Interviewer: The target is the Roadblock/LAMTOR2 domain-containing protein from Methanosarcinales, with this sequence: MSRKNTLDNMFQWVRQDLSNIGGVKMSLVASRDGYIFSQPDKSNTEKYTKASATLLRTADNAMSKSGQNCLKRVIIDYPNERLIATRAGPKALVAVLIEPNTELDHIIPELDRAAWKVQEIL

The starting nanobody, numbered sequentially along its chain, is: QVKLEESGGGLVQAGGSLRLSCAASGSTSSISIWGWFRQAPGKEREFVADISSKGGTAYYADSVKGRFTIYRDNYKNTVYLQMNSLKPEDTAVYYCNAFLISTGQYYWGQGTQVTVSS

The predicted pose of the binder on its target:
Amino acid sequence: MSRKNTLDNMFQWVRQDLSNIGGVKMSLVASRDGYIFSQPDKSNTEKYTKASATLLRTADNAMSKSGQNCLKRVIIDYPNERLIATRAGPKALVAVLIEPNTELDHIIPELDRAAWKVQEIL
Amino acid sequence: QVKLEESGGGLVQAGGSLRLSCAASGSTSSISIWGWFRQAPGKEREFVADISSKGGTAYYADSVKGRFTIYRDNYKNTVYLQMNSLKPEDTAVYYCNAFLISTGQYYWGQGTQVTVSS
């Protein structure tokens, strides 16, 4: 059994909790380097995973000299969707793709909680 | 199978304290994360706090940070929620929950009522 299959088995339930929230189109769990740990079946999440990992890493680097703590999340607005990616400890990230009209107050707390779960499971 | 039973709820004045308990029985060694949620009348169930079975770290909703503490006894299948500086907004049925990552299953208690009078 590959390591990817094992991590997907561990994290698919965390992702499913996020996917059950109204307005969430897709969710993923990945390494900080952009290696996909868990994604929905029949989905190609590579571009969202790569964007999430790159932007979180870039923002962390930019903020490290200011004395700020590590960046918690990034939000990217596309024409018909919004990507939110959040840090899940030093090794992972969690991201969701949401409908553009979805209220962030309903998403961010659940995303942060999912990210904490991923951190604690790893 | 995991069964959860909450206790410790009641009526308390604003500014007061309560401690909730959640006792688990069954296959409790499989629990990855313990949690507390609450639901006020006419509102959706709301996350309060989680605690990891690994290492015992905790995670809190912003609305309760600094006032509530989740913790476990080292040798008990019991999780506690210490609630200090209670506000009327904390009035709700509080539910204990257990998450088993290996199966993706959530188990819920039946809830305990907390009422905070002004």

Designer: All structures and binding outcomes here are computed predictions, not measurements.

Interviewer: Does lysine in place of the binder's Ile33 give better predicted affinity than the starting baseline?

Designer: No, poorer. Ile33, in CDR1, rests against the target's Trp116 and Lys117, and with lysine the model cannot place the binder reliably. A positive charge beside Lys117 may be unwelcome.

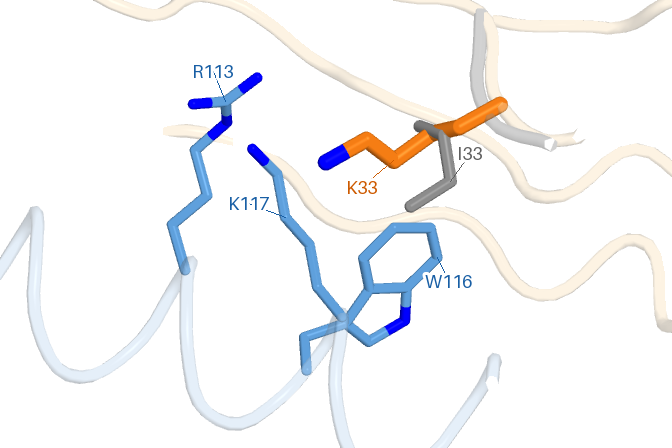
Lysine in place of Ile33, overlaid on the earlier pose near Arg113, Trp116 and Lys117, with the old side chain gray, the new one orange and target residues blue. Only one of the repeated predictions is pictured each time, with dashes for its possible hydrogen bonds; only those that persist from model to model count as bonds in the text.

Interviewer: Is the candidate with serine in place of Tyr59 a stronger binder in the model?

Designer: No, weaker. This CDR2 tyrosine lies against the target's Asp112, Arg113 and Trp116. Serine is probably too small to cover that surface, and no dependable pose emerges.

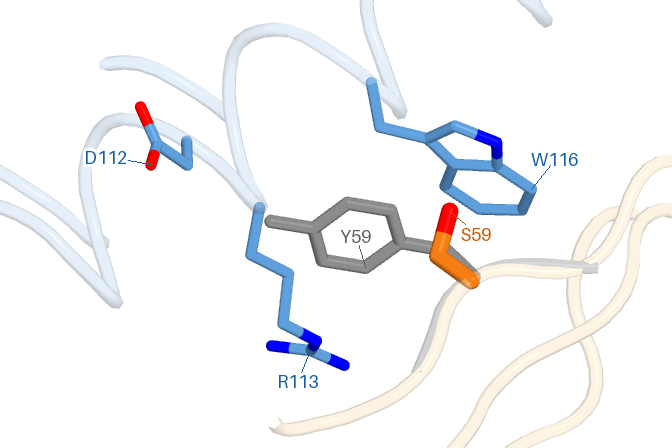
Serine in place of Tyr59, overlaid on the earlier pose beside target Asp112, Arg113 and Trp116.

Interviewer: Is predicted binding worse with serine in place of Lys54?

Designer: No, it's comparable, so the baseline stays. Lys54, in CDR2, hydrogen-bonds to the backbone of the target's Leu122. That bond may matter little, though the candidate's pose is too uncertain to say.

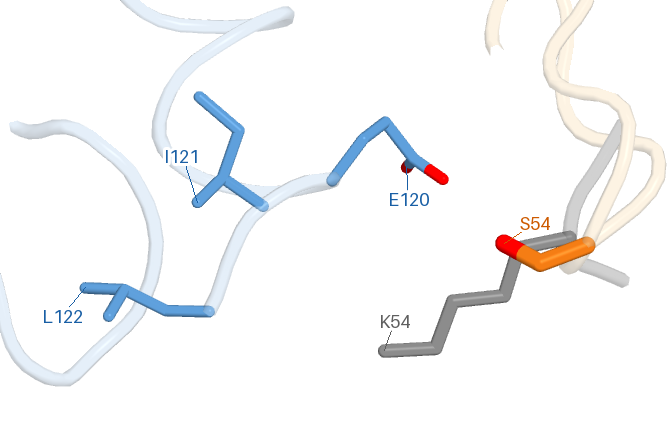
Serine in place of Lys54, near target Glu120, Ile121 and Leu122.

Interviewer: What happens with glutamine in place of Ser52, leucine in place of Ala58 and threonine in place of Gly104?

Designer: Predicted binding gets weaker. In CDR2, Ser52 touches the target's Trp116 and Glu120, hydrogen-bonding to the latter, while Ala58 grazes Trp116. Gly104, in CDR3, just brushes the target's Trp13. All three grow and the pose becomes unreliable, but no single change can be blamed.

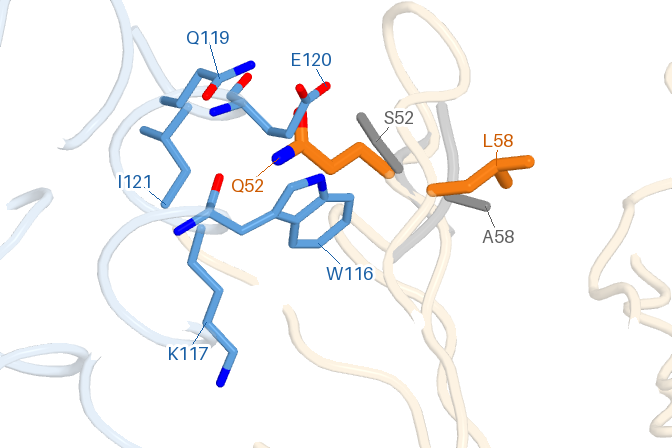
Glutamine in place of Ser52 and leucine in place of Ala58, overlaid on the earlier pose near target Trp116, Lys117, Gln119, Glu120 and Ile121.

Interviewer: How does phenylalanine in place of Tyr59 look for binding?

Designer: Promising: predicted binding improves, and this becomes the baseline. The ring still meets the target's Asp112, Arg113 and Trp116, so the contacts don't explain the gain. Perhaps the hydroxyl was costly to shield from water.

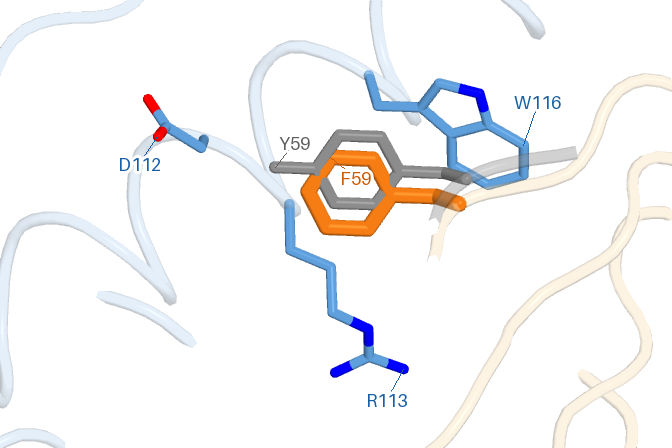
Phenylalanine in place of Tyr59, beside target Asp112, Arg113 and Trp116.

Interviewer: Should I expect threonine in place of Ser52 to boost binding?

Designer: No, expect a decline. Threonine keeps a hydroxyl, yet the model no longer settles on a pose. Branching next to the backbone may disturb the way serine fits against the target's Trp116 and bonds to Glu120.

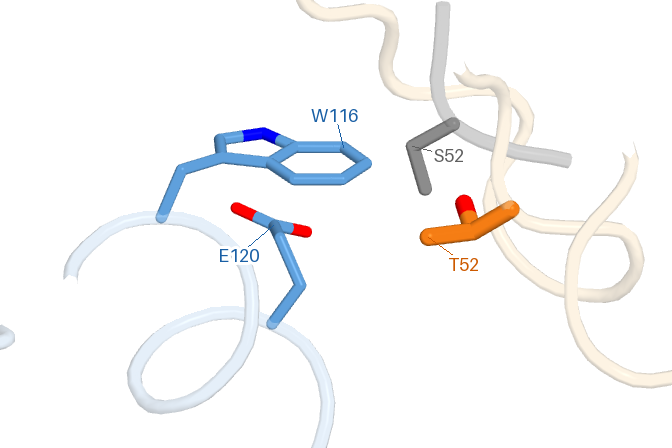
Threonine in place of Ser52, near target Trp116 and Glu120.

Interviewer: Does phenylalanine in place of Ile33 give better affinity than the baseline?

Designer: Yes, far better predicted affinity, and it is carried forward. The ring keeps the target's Trp116 and Lys117 and reaches Glu120 and Ile121, while the binder's Thr57 now leans on Glu120. Covering more of this helix with nonpolar surface probably helps.

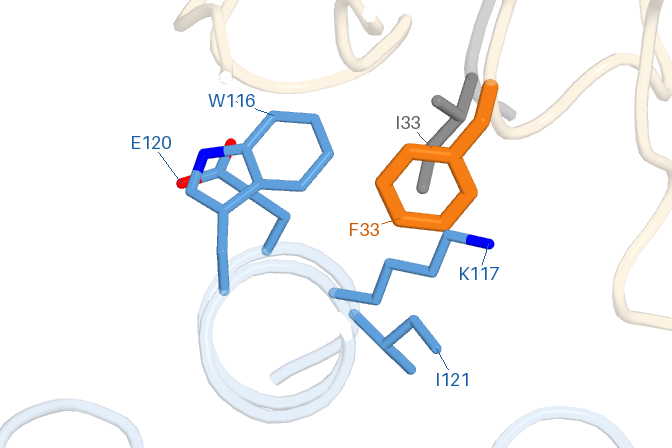
Phenylalanine in place of Ile33, with target Trp116, Lys117, Glu120 and Ile121.

Interviewer: Is a candidate with leucine in place of Phe33, phenylalanine in place of Ser52 and alanine in place of Gly104 a stronger binder?

Designer: Yes, it's predicted to be stronger, and all three enter the baseline. Phe52 gives up serine's hydrogen bond but spans the target's Trp13, Trp116, Lys117, Glu120 and Ile121, largely taking over from Phe33. Leu33 contacts Trp13 and Trp116, and Ala104 has no lasting contact. In CDR3, the binder's Tyr106 now engages Trp13, and Ile101 trades Ile121 for Asn9. This candidate alone cannot apportion the credit.

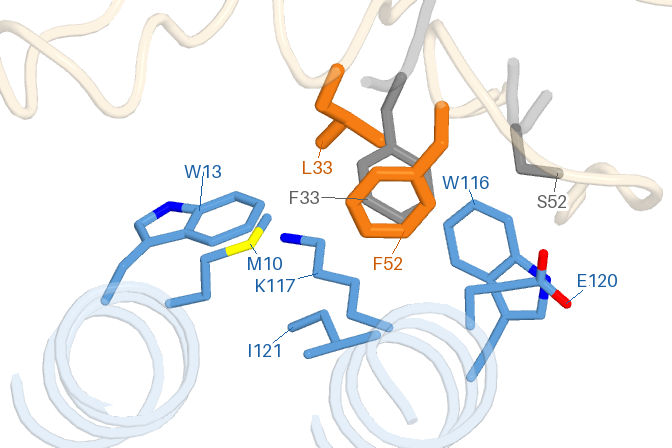
Phenylalanine in place of Ser52 and leucine in place of Phe33, with target Met10, Trp13, Trp116, Lys117, Glu120 and Ile121.

Interviewer: Is binding worse with phenylalanine back in place of Leu33?

Designer: Yes, much worse in the prediction. Phe33 keeps the target's Trp13 and Trp116 and adds Lys117, but the binder's Phe52 loses Trp13. The two rings probably compete for space, which would explain why phenylalanine helped here while position 52 was serine.

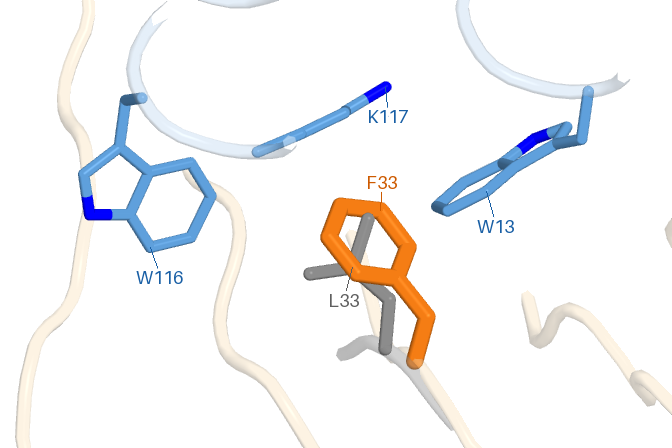
Phenylalanine in place of Leu33, with target Trp13, Trp116 and Lys117.

Interviewer: What happens if we go with serine in place of Phe52?

Designer: Predicted binding gets much weaker. Serine regains the hydrogen bond to the target's Glu120 and still touches Trp116, but cannot reach Trp13, Lys117 or Ile121. The pose shifts, with the binder's Leu33 leaving Trp13 and Thr57 losing its bond to Trp116. Alongside Leu33, the ring's broad coverage seems worth far more than serine's bond.

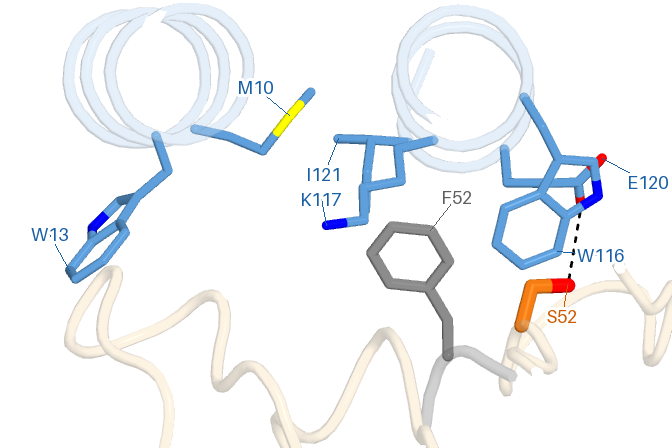
Serine in place of Phe52, with target Met10, Trp13, Trp116, Lys117, Glu120 and Ile121.

Interviewer: How does serine in place of Thr103 look?

Designer: Unremarkable, with predicted binding about unchanged, so Thr103 stays. Neither side chain holds a consistent target contact from this CDR3 position. The binder's Phe52 slips off Ile121 and Tyr106 stops packing against Trp13, apparently at little cost.

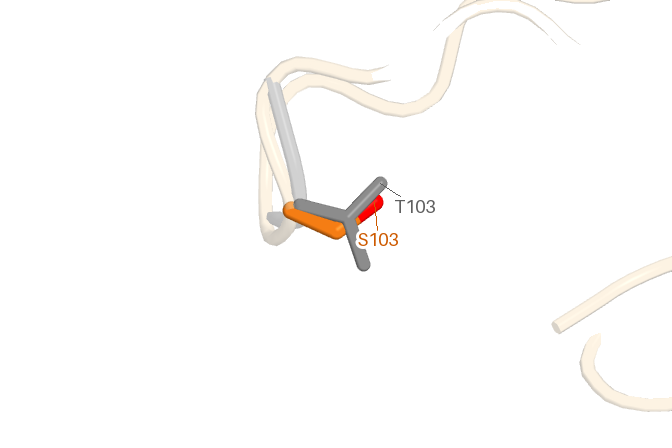
Serine in place of Thr103, with no target residue near enough to draw.

Interviewer: Should I expect leucine in place of Phe99 to boost binding?

Designer: No, expect a steep decline. Both side chains touch the target's Trp13 from CDR3, but leucine lacks a flat aromatic face to offer the indole. That may unsettle its neighbours: the binder's Ile101 moves from Asn9 to Trp13, and Phe52 loses Ile121.

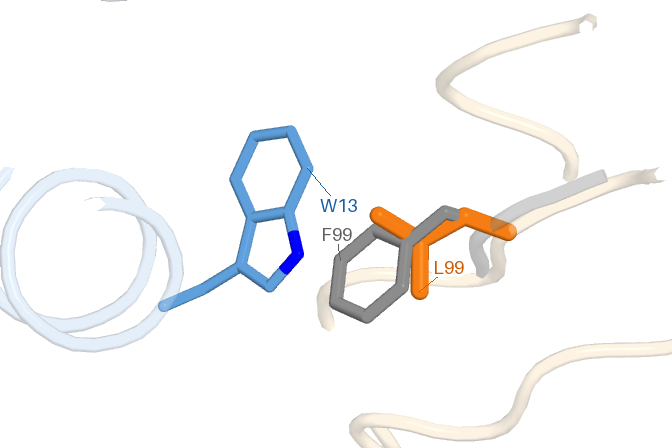
Leucine in place of Phe99, beside target Trp13.

Interviewer: Does combining phenylalanine in place of Leu33, serine in place of Phe52 and threonine in place of Tyr106 give better affinity?

Designer: No, poorer predicted affinity. Phe33 spreads over the target's Trp13, Trp116, Lys117, Glu120 and Ile121, and Ser52 bonds to Glu120 again. Tyr106 packed against and hydrogen-bonded to Trp13 and Asp17, whereas threonine only skims Trp13. That loss may contribute, but it isn't isolated. The drop is smaller than for either reversal at 33 or 52 alone, consistent with room for one ring between them.

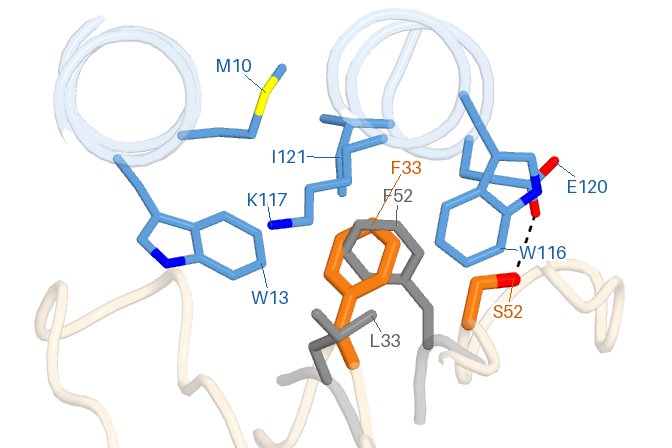
Serine in place of Phe52 and phenylalanine in place of Leu33, with target Met10, Trp13, Trp116, Lys117, Glu120 and Ile121.

Interviewer: Is the candidate with leucine in place of Ile101 a stronger binder?

Designer: No, it's predicted to be far weaker. Ile101 sits against the target's Asn9 and Met10. Leucine touches Thr6, Met10 and Trp13, with a backbone hydrogen bond to Asn9, but the binder's Phe52 loses Trp13 and Ile121 while picking up Met10. Leucine's different branching may push that ring out of position.

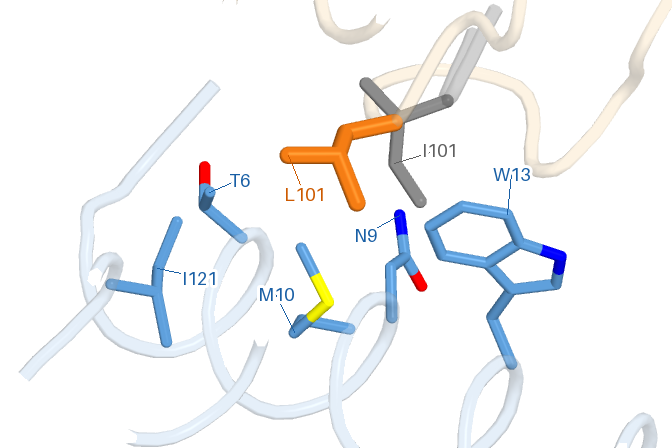
Leucine in place of Ile101, with target Thr6, Asn9, Met10, Trp13 and Ile121.

Interviewer: Is binding worse with alanine in place of Ile101?

Designer: Yes, it's predicted to be worse, though less so than with leucine. Alanine touches the target's Met10 and bonds to Asn9 through its backbone, and the binder's Phe52 keeps its contacts and adds Met10. Underfilling this spot seems less costly than filling it with the wrong shape.

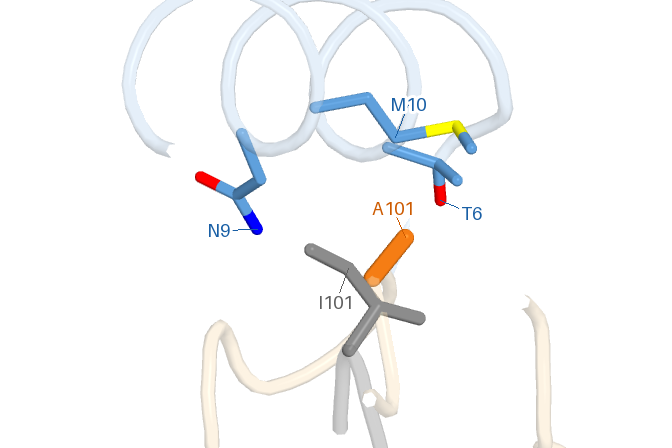
Alanine in place of Ile101, with target Thr6, Asn9 and Met10.

Interviewer: What happens with serine in place of Phe59?

Designer: Predicted binding gets much weaker. Without the ring against the target's Asp112, Arg113 and Trp116, the model finds no trustworthy pose. This echoes serine replacing tyrosine here and suggests the ring is an anchor.

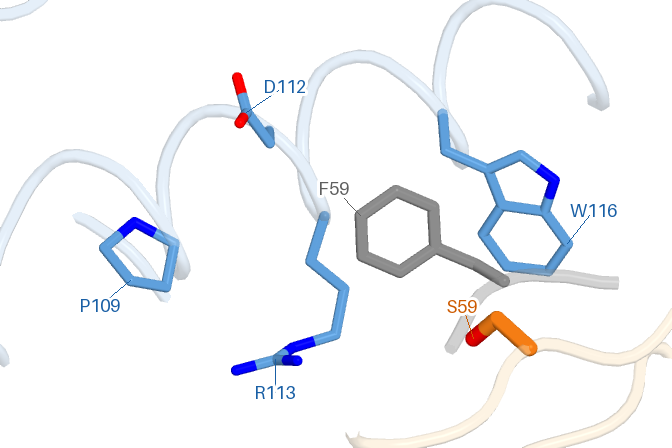
Serine in place of Phe59, near target Pro109, Asp112, Arg113 and Trp116.

Interviewer: Which design is best overall?

Designer: The one carrying Leu33, Phe52, Phe59 and Ala104. It is predicted to bind far better than the start, with a confidently modelled interface. Its sequence is: QVKLEESGGGLVQAGGSLRLSCAASGSTSSISLWGWFRQAPGKEREFVADIFSKGGTAFYADSVKGRFTIYRDNYKNTVYLQMNSLKPEDTAVYYCNAFLISTAQYYWGQGTQVTVSS

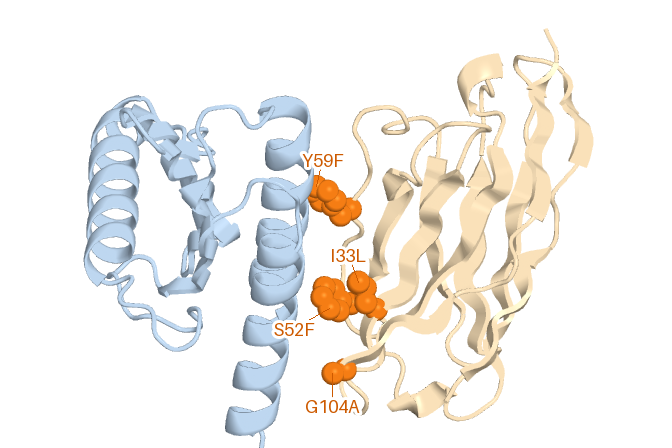
The whole final complex, with the target pale blue, the binder pale orange and side chains that differ from the start as orange spheres.

Interviewer: What does this target want from a binder?

Designer: The predictions favor well-fitted nonpolar side chains around its helical Trp13 and Trp116. On the binder, that means phenylalanine at 59 against Asp112, Arg113 and Trp116, phenylalanine at 99 against Trp13, and isoleucine at 101 against Asn9 and Met10. Positions 33 and 52 work as a pair, best with Leu33 beside a Phe52 that spans both tryptophans.

Polar contacts complete the modelled interface. The binder's Asp50 forms a salt bridge with Arg113, Thr57 bonds to Trp116 and Glu120, and Tyr106 bonds to Trp13 and Asp17, though none was changed alone. Binder positions 54 and 103 appear to tolerate serine, the former less certainly.

The predictions argue against lysine at 33, threonine at 52, phenylalanine at both 33 and 52, losing the ring at 59 or 99, and reshaping or shrinking Ile101.